A helical minibinder against a DUF3231 family protein

A phenylalanine stands out from a helix of the DUF3231 family protein of Ectobacillus, offering its ring to a binding partner. Around it lies a largely nonpolar surface, which continues across small alanine and glycine residues to a region rich in charged side chains. The binder studied here has 73 residues and lays two helices along this site. All structures and binding effects described are computed predictions, and none has been measured.

Target sequence: MLPIETDYIDSKKYLSGSNPFSNPRPLNAIEISHLYMNIQTNYIGAKLATSFAQTSQTLRVQEYMLQGKELSNKHVKIFSSALVDNDTIVPGSPDVCITYSTTSIFSDKLMMFHMSFLGAAGIGNYETAAAASQRNDLVLSYERLSLEIAKYAKDDAYLMLQNNWLEQPPGTKDKDKLAKEKE

Starting binder sequence: GDDDSEEIRELIEEAVEIMQELFPLLVRMLIEIYKNTDDEADKKIVRDLIPLLFILFPQAFNGLLTIFERLSS

Here is the predicted structure of the unmutated complex.
Amino acid sequence: MLPIETDYIDSKKYLSGSNPFSNPRPLNAIEISHLYMNIQTNYIGAKLATSFAQTSQTLRVQEYMLQGKELSNKHVKIFSSALVDNDTIVPGSPDVCITYSTTSIFSDKLMMFHMSFLGAAGIGNYETAAAASQRNDLVLSYERLSLEIAKYAKDDAYLMLQNNWLEQPPGTKDKDKLAKEKE
Amino acid sequence: GDDDSEEIRELIEEAVEIMQELFPLLVRMLIEIYKNTDDEADKKIVRDLIPLLFILFPQAFNGLLTIFERLSS
Repeated sequence: MLPIETDYIDSKKYLSGSNPFSNPRPLNAIEISHLYMNIQTNYIGAKLATSFAQTSQTLRVQEYMLQGKELSNKHVKIFSSALVDNDTIVPGSPDVCITYSTTSIFSDKLMMFHMSFLGAAGIGNYETAAAASQRNDLVLSYERLSLEIAKYAKDDAYLMLQNNWLEQPPGTKDKDKLAKEKE
Repeated sequence: GDDDSEEIRELIEEAVEIMQELFPLLVRMLIEIYKNTDDEADKKIVRDLIPLLFILFPQAFNGLLTIFERLSS
């Protein structure tokens, strides 16, 4: 690509991030910052989902938390690859201590709500990042990934509310709070 | 390209549809948790989370609107 003056640049070419014969243009600073932030927030989401899976009392909740962990890790890989392809340093996992003692007081329904709430926050973060991005391949990626989060957040919440809370497994650590809940 | 713009538009339409369903589901989940717990800590958590829903959803919709307007220009 030739050295670029602003009078010279076709705005559609800048937004598309590509030409017929090469890779997309390098990421700008705003695009890098949003990728960094979304990597960090997904690492935190994966750690929280792992802790909820370790402390939840029902198989359904454990499965939902493991799905959330896998989704967060997938998104970290996708965002990290965009930084690697741009020869930019990828942030590592934050040193955040989320242990079973942090989450053991949460009921399974509050755990489900927190993951769905983090999904809604993730949608907001991805849509903000997409709006701030000037490469259409990044916008497309954010919209695809935002939809994955939206489906994750909706499906289990909808089923739980319509079908009442599932039975709690036998256990000893939350027996005072393990009452079958109905809508 | 124009193909990417059309896919982005379709994804936005589907995301808006899901988000319109998601907000009342989250409110309903909080209400059900509040109604069905005797634990005052749970009730406090629910009361603390309600205002955050009203912050998160307008932020997400503002982002979507910005992208849609860019595609329409």

The ring belongs to target Phe113, which meets binder Leu26, Met29, Leu30 and Ile33 from the first helix and Leu49 from the second. Farther along, binder Glu7, Glu14 and Glu21 form salt bridges with target Arg144, Lys151 and Lys154, respectively. Every mutation below is made in the binder, on the current lead, which is the best design so far and initially the starting sequence.

The first design carries Asp39Arg + Asp42Met, and computed binding goes down sharply. In the starting binder, Asp39 sits in a loop with no lasting target contact, while Asp42, on the second helix, rests against target Leu110. The variant cannot be placed reliably on the target, so its contacts offer no explanation and neither mutation can be singled out. The starting sequence remains the current lead.

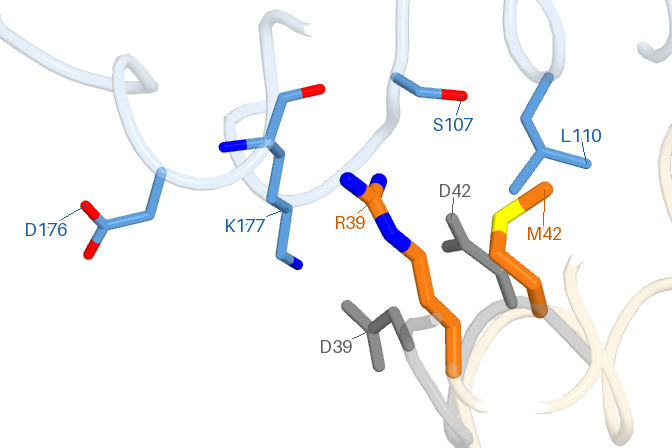
Asp39Arg + Asp42Met, overlaid on the earlier design's pose, with old side chains gray, new ones orange, and target Ser107, Leu110, Asp176 and Lys177 blue. Throughout, dashed lines are the polar contacts of just the one model drawn; the text follows the consensus of the predictions, so the two can differ.

Leu22Phe + Leu25Phe is predicted to be strongly deleterious. Both leucines lie on the first helix, Leu22 against target Ala153 and Leu25 against target Tyr158 and Leu161. Phenylalanine keeps their nonpolar character but is larger and more rigid. One or both rings may fit poorly, although no dependable model of the complex emerges to confirm this. The pair is dropped.

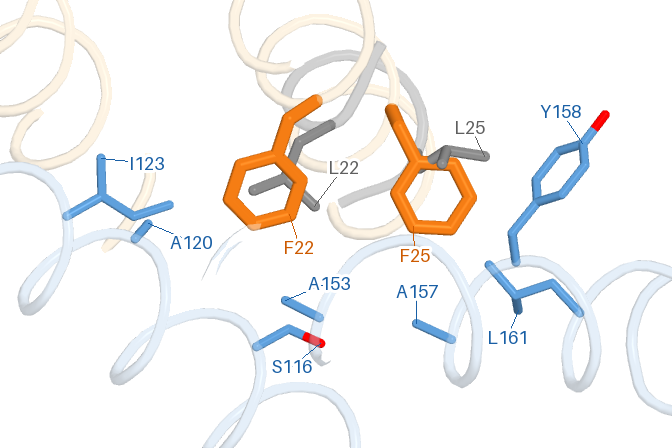
Leu22Phe + Leu25Phe, with target residues including Ala153, Ala157, Tyr158 and Leu161.

With Arg28Leu + Asn36Gly, computed binding is essentially unchanged. Binder Arg28 leans on target Leu161, whereas its replacement only grazes target Leu166. Position 36, late in the first helix, has no steady partner before or after. These changes, and the loss of binder Asp42's contact with target Leu110, appear tolerable, but the design is not carried forward.

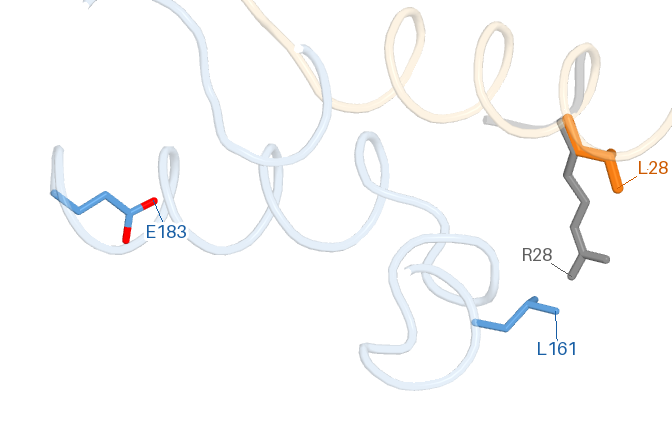
Arg28Leu, with target Leu161 and Glu183.

Met19Thr is expected to help. The methionine, on the first helix, lies against target Ile123, which the shorter threonine hardly reaches. Elsewhere, binder Gln59 gains a hydrogen bond to target Thr128, and binder Ile8 and Ile67 meet target Asn136 and Val139, while binder Asp42 parts from target Leu110. A smaller side chain here may let the helices settle differently on the site. This design becomes the current lead.

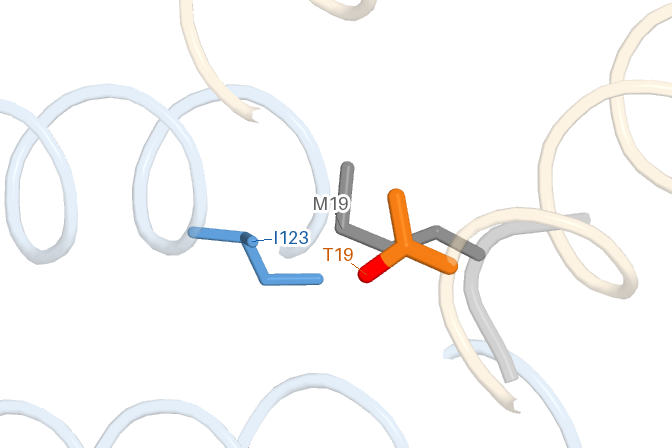
Met19Thr beside target Ile123.

Leu22Ile + Leu25Ser + Leu26Val sends computed binding far down. In the current lead, Leu22 and Leu25 together cover target Ala153, Lys154 and Tyr158, and Leu26 brushes target Phe113, Ser116 and Ala120. The variant has no trustworthy bound arrangement. Less nonpolar surface and weaker helix-forming residues are plausible causes, but their shares cannot be separated. None of these mutations is kept.

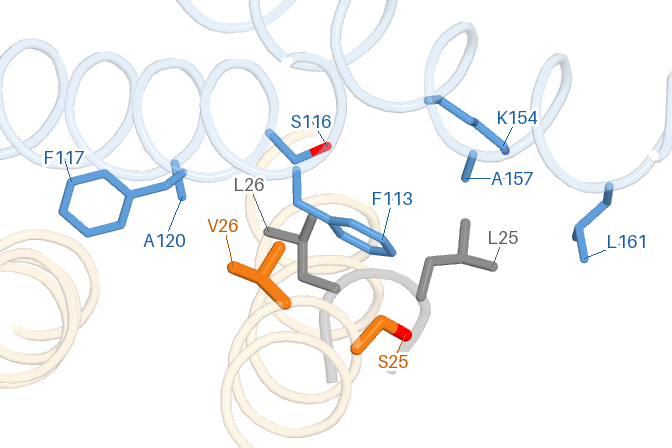
Leu25Ser and Leu26Val, with target residues including Phe113, Ser116, Ala120 and Lys154.

Asp4Gln is predicted to be neutral. Near the start of the first helix, the aspartate skims target Ser18 and Leu140, while the glutamine lies more fully against target Asn136 and Leu140. Closer contact at this edge brings no evident advantage, and the current lead stands.

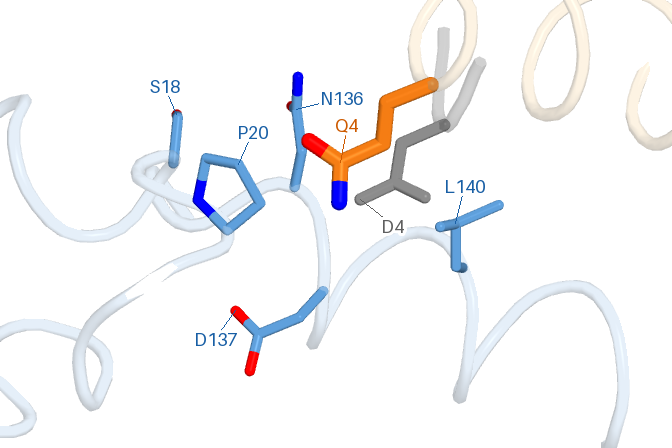
Asp4Gln, with target residues including Ser18, Asn136 and Leu140.

For Leu56Ile + Gln59Lys, computed binding goes up. On the second helix, Ile56 keeps the leucine's contacts with target Phe117 and Ala121 and adds target Ala120. Lys59 stays over target Gly124 and lies along target Thr128, while the hydrogen bond shifts from that threonine to target Asn125. Binder Ala60 also meets target Ile123. Lysine's long stem and polar tip seem suited to crossing a glycine toward a polar partner, though either mutation could supply the gain. Both enter the current lead.

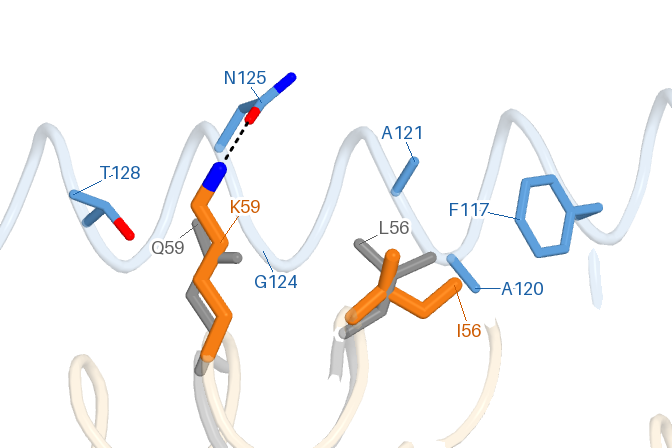
Leu56Ile + Gln59Lys, with target Phe117, Ala120, Ala121, Gly124, Asn125 and Thr128.

Glu14Leu + Ile18Phe + Met29Leu is expected to hurt severely. Along the first helix, Glu14 rests on target Leu147 and pairs with target Lys151, Ile18 meets target Ala150 and Lys151, and Met29 sits among target Phe113, Ala157, Met160 and Leu161. The design removes a charge and reshapes two nonpolar side chains at once, and it yields no reliable complex in which to tell the effects apart. It is set aside.

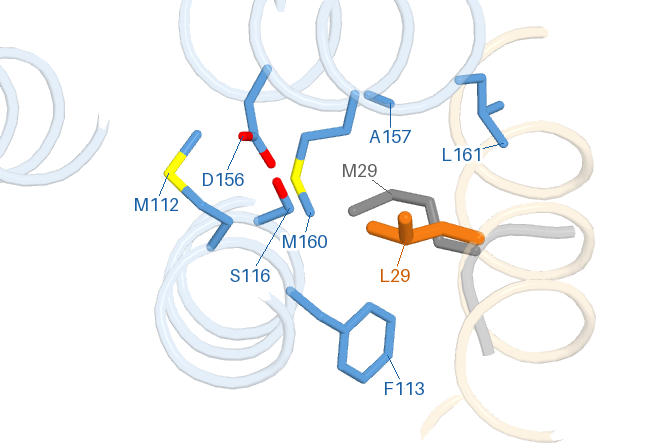
Met29Leu, with target residues including Phe113, Ala157, Met160 and Leu161.

Leu52Ile leaves computed binding about where it was. Either isomer reaches from the second helix to target Phe117, which suggests that this contact is indifferent to where the side chain branches. The current lead retains leucine.

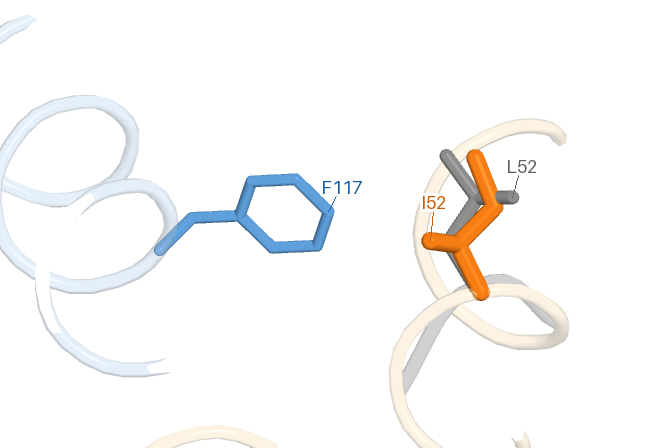
Leu52Ile beside target Phe117.

Ala15Leu is predicted to be beneficial. The alanine, on the first helix, touches only target Leu147, whereas leucine also reaches target Glu143 and Ser146. Binder Asp4, Leu11 and Ile18 gain contacts with target Leu140, Arg144 and Lys154, respectively, although binder Ile8 leaves target Asn136. The larger nonpolar side chain probably fills space that alanine leaves open. Leu15 joins the current lead.

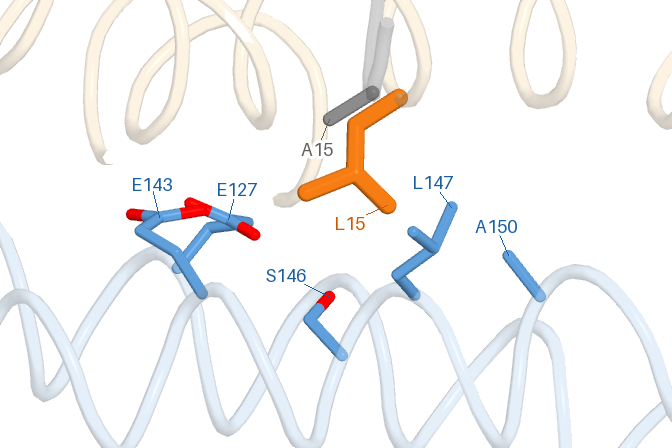
Ala15Leu, with target Glu127, Glu143, Ser146, Leu147 and Ala150.

After Glu7Phe + Glu14Asp + Ile67Val, computed binding goes down steeply. Binder Glu7 lies on target Leu140 and pairs with target Arg144, but phenylalanine finds no steady partner. Asp14, a methylene shorter than glutamate, loses the salt bridge to target Lys151 and scarcely reaches target Leu147. Val67 preserves the second helix's contacts with target Ala130 and Ala131. The lost charge pairs are therefore the likelier cause, though no mutation is isolated. The design is discarded.

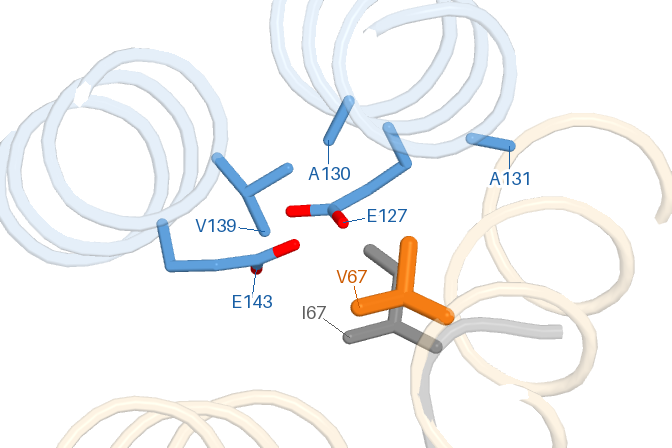
Ile67Val, with target residues including Ala130, Ala131 and Val139.

Glu21Asp + Leu64Ile is expected to hurt. Shortening binder Glu21 reduces its salt bridge with target Lys154 to a glancing touch, while position 64 stays against target Glu127. Contacts also shift along the first helix, where Leu25 and Arg28 leave target Tyr158 and Leu161. The cost could come from either mutation, and neither is adopted.

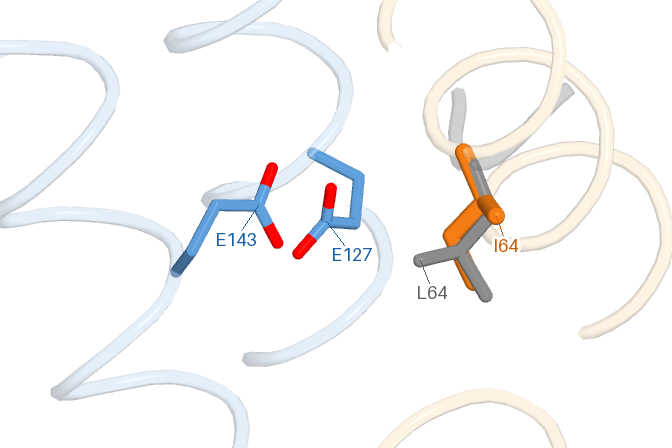
Leu64Ile, with target Glu127 and Glu143.

The prediction for Glu21Asp + Leu22Met + Asn36Ser is neutral. Binder Asp21 again lacks the salt bridge. Met22 keeps target Ala120 and Ala153 as neighbours and exchanges target Lys154 for Ile123, while binder Ser36 forms a hydrogen bond to target Lys109, which asparagine only brushes. Either the new contacts offset the missing bridge, or that bridge matters little. The current lead is unchanged.

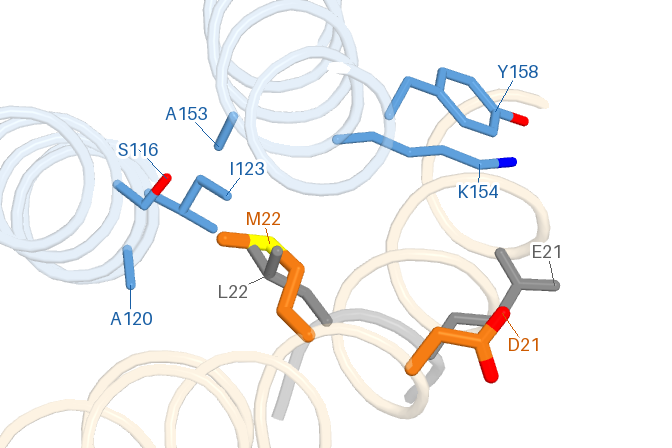
Glu21Asp and Leu22Met, with target residues including Ala120, Ile123, Ala153 and Lys154.

With Leu11Ile + Leu26Phe + Met29Ile, computed binding goes up. Both new isoleucines keep their predecessors' partners: target Glu143, Arg144 and Leu147 for position 11, and the cluster around target Phe113 for position 29. Phe26 retains target Phe113 and Ser116 and extends to target Phe117 and Ala120. An aromatic ring beside the target's phenylalanines is an attractive explanation, but it is not tested alone, and other contacts move too, with binder Glu21 gaining target Tyr158 and binder Phe57 losing target Ala120. All three mutations pass into the current lead.

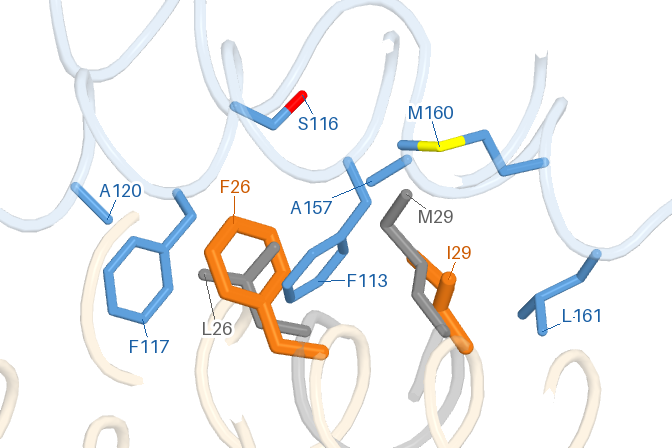
Leu26Phe and Met29Ile, with target residues including Phe113, Phe117, Ala120 and Met160.

Leu15Lys + Leu64His + Arg70His is predicted to be highly deleterious. Binder Lys15 forms salt bridges with target Glu127 and Glu143 and a hydrogen bond to target Ser146, and binder His64 hydrogen-bonds to target Glu127. His70, however, loses the arginine's hydrogen bonds to the backbone of target Ala131 and Ser133, and binder Phe26 slips from target Phe117. New polar contacts must repay the cost of shedding water, and these may be too weak to cover the other losses as well. The design is not kept.

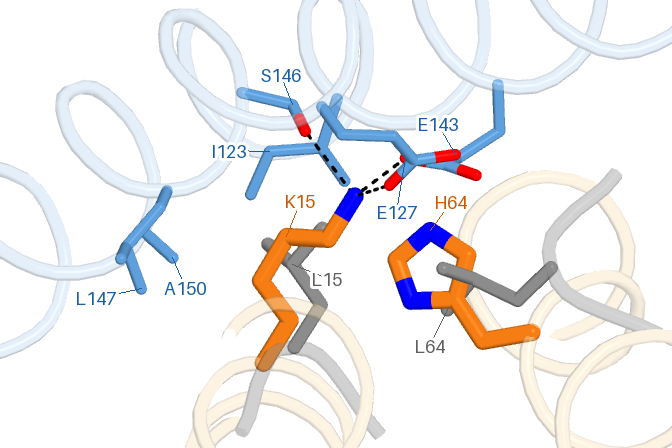
Leu15Lys and Leu64His, with target residues including Glu127, Glu143, Ser146 and Leu147.

Glu14Leu on its own drives computed binding far down. The glutamate lies across target Leu147 and pairs with target Lys151. Leucine could supply nonpolar contact but not the charge, and the variant cannot be positioned with confidence. Together with the earlier design containing aspartate here, this suggests that the position needs both negative charge and sufficient reach. Glu14 stays.

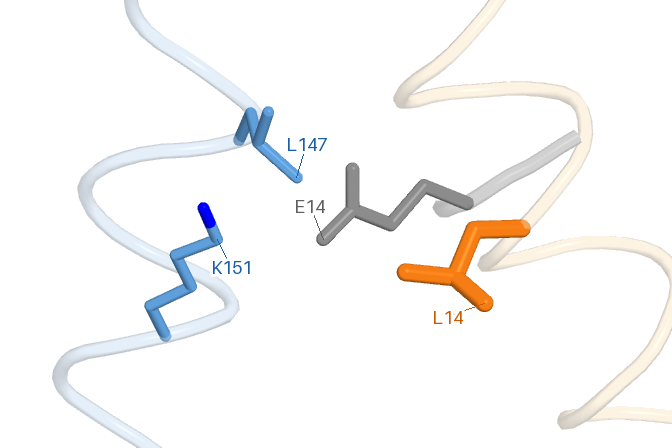
Glu14Leu, overlaid on the earlier design's pose, with target Leu147 and Lys151.

The best design overall carries Leu11Ile + Ala15Leu + Met19Thr + Leu26Phe + Met29Ile + Leu56Ile + Gln59Lys. Its predicted binding is far better than that of the starting binder, and its interface is modelled with confidence.

Final binder sequence: GDDDSEEIREIIEELVEITQELFPLFVRILIEIYKNTDDEADKKIVRDLIPLLFIIFPKAFNGLLTIFERLSS

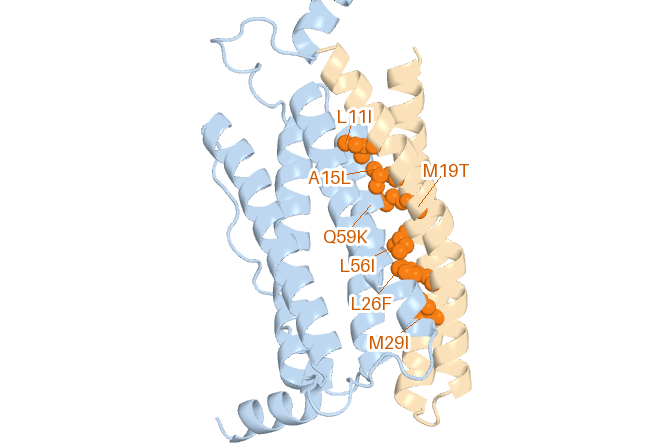
The whole final complex, with the target pale blue, the binder pale orange, and side chains that differ from the start as orange spheres.

The predictions favor a binder that surrounds target Phe113 and Phe117 with nonpolar side chains: Phe26, Ile29 and Leu30 from the first helix, and Leu49, Leu52, Leu53 and Ile56 from the second. Single mutations support leucine over alanine at binder position 15, facing target Ser146 and Leu147, and threonine over methionine at position 19, near target Ile123. Binder Ile11, Phe26, Ile29, Ile56 and Lys59 are supported only in combination.

Among polar contacts, the predictions most clearly favor glutamate at binder position 14, paired with target Lys151. With less certainty, they favor keeping binder Glu7 against target Arg144, Lys59 against target Asn125, and Arg70 against the target backbone, while the evidence for binder Glu21 is mixed. They argue against leucine at position 14 and, from combined mutations, against shortening that glutamate, placing phenylalanines at both 22 and 25, trimming 25 and 26, or putting lysine at 15. The favored binder pairs a closely fitted nonpolar face with charged side chains long enough to reach their partners.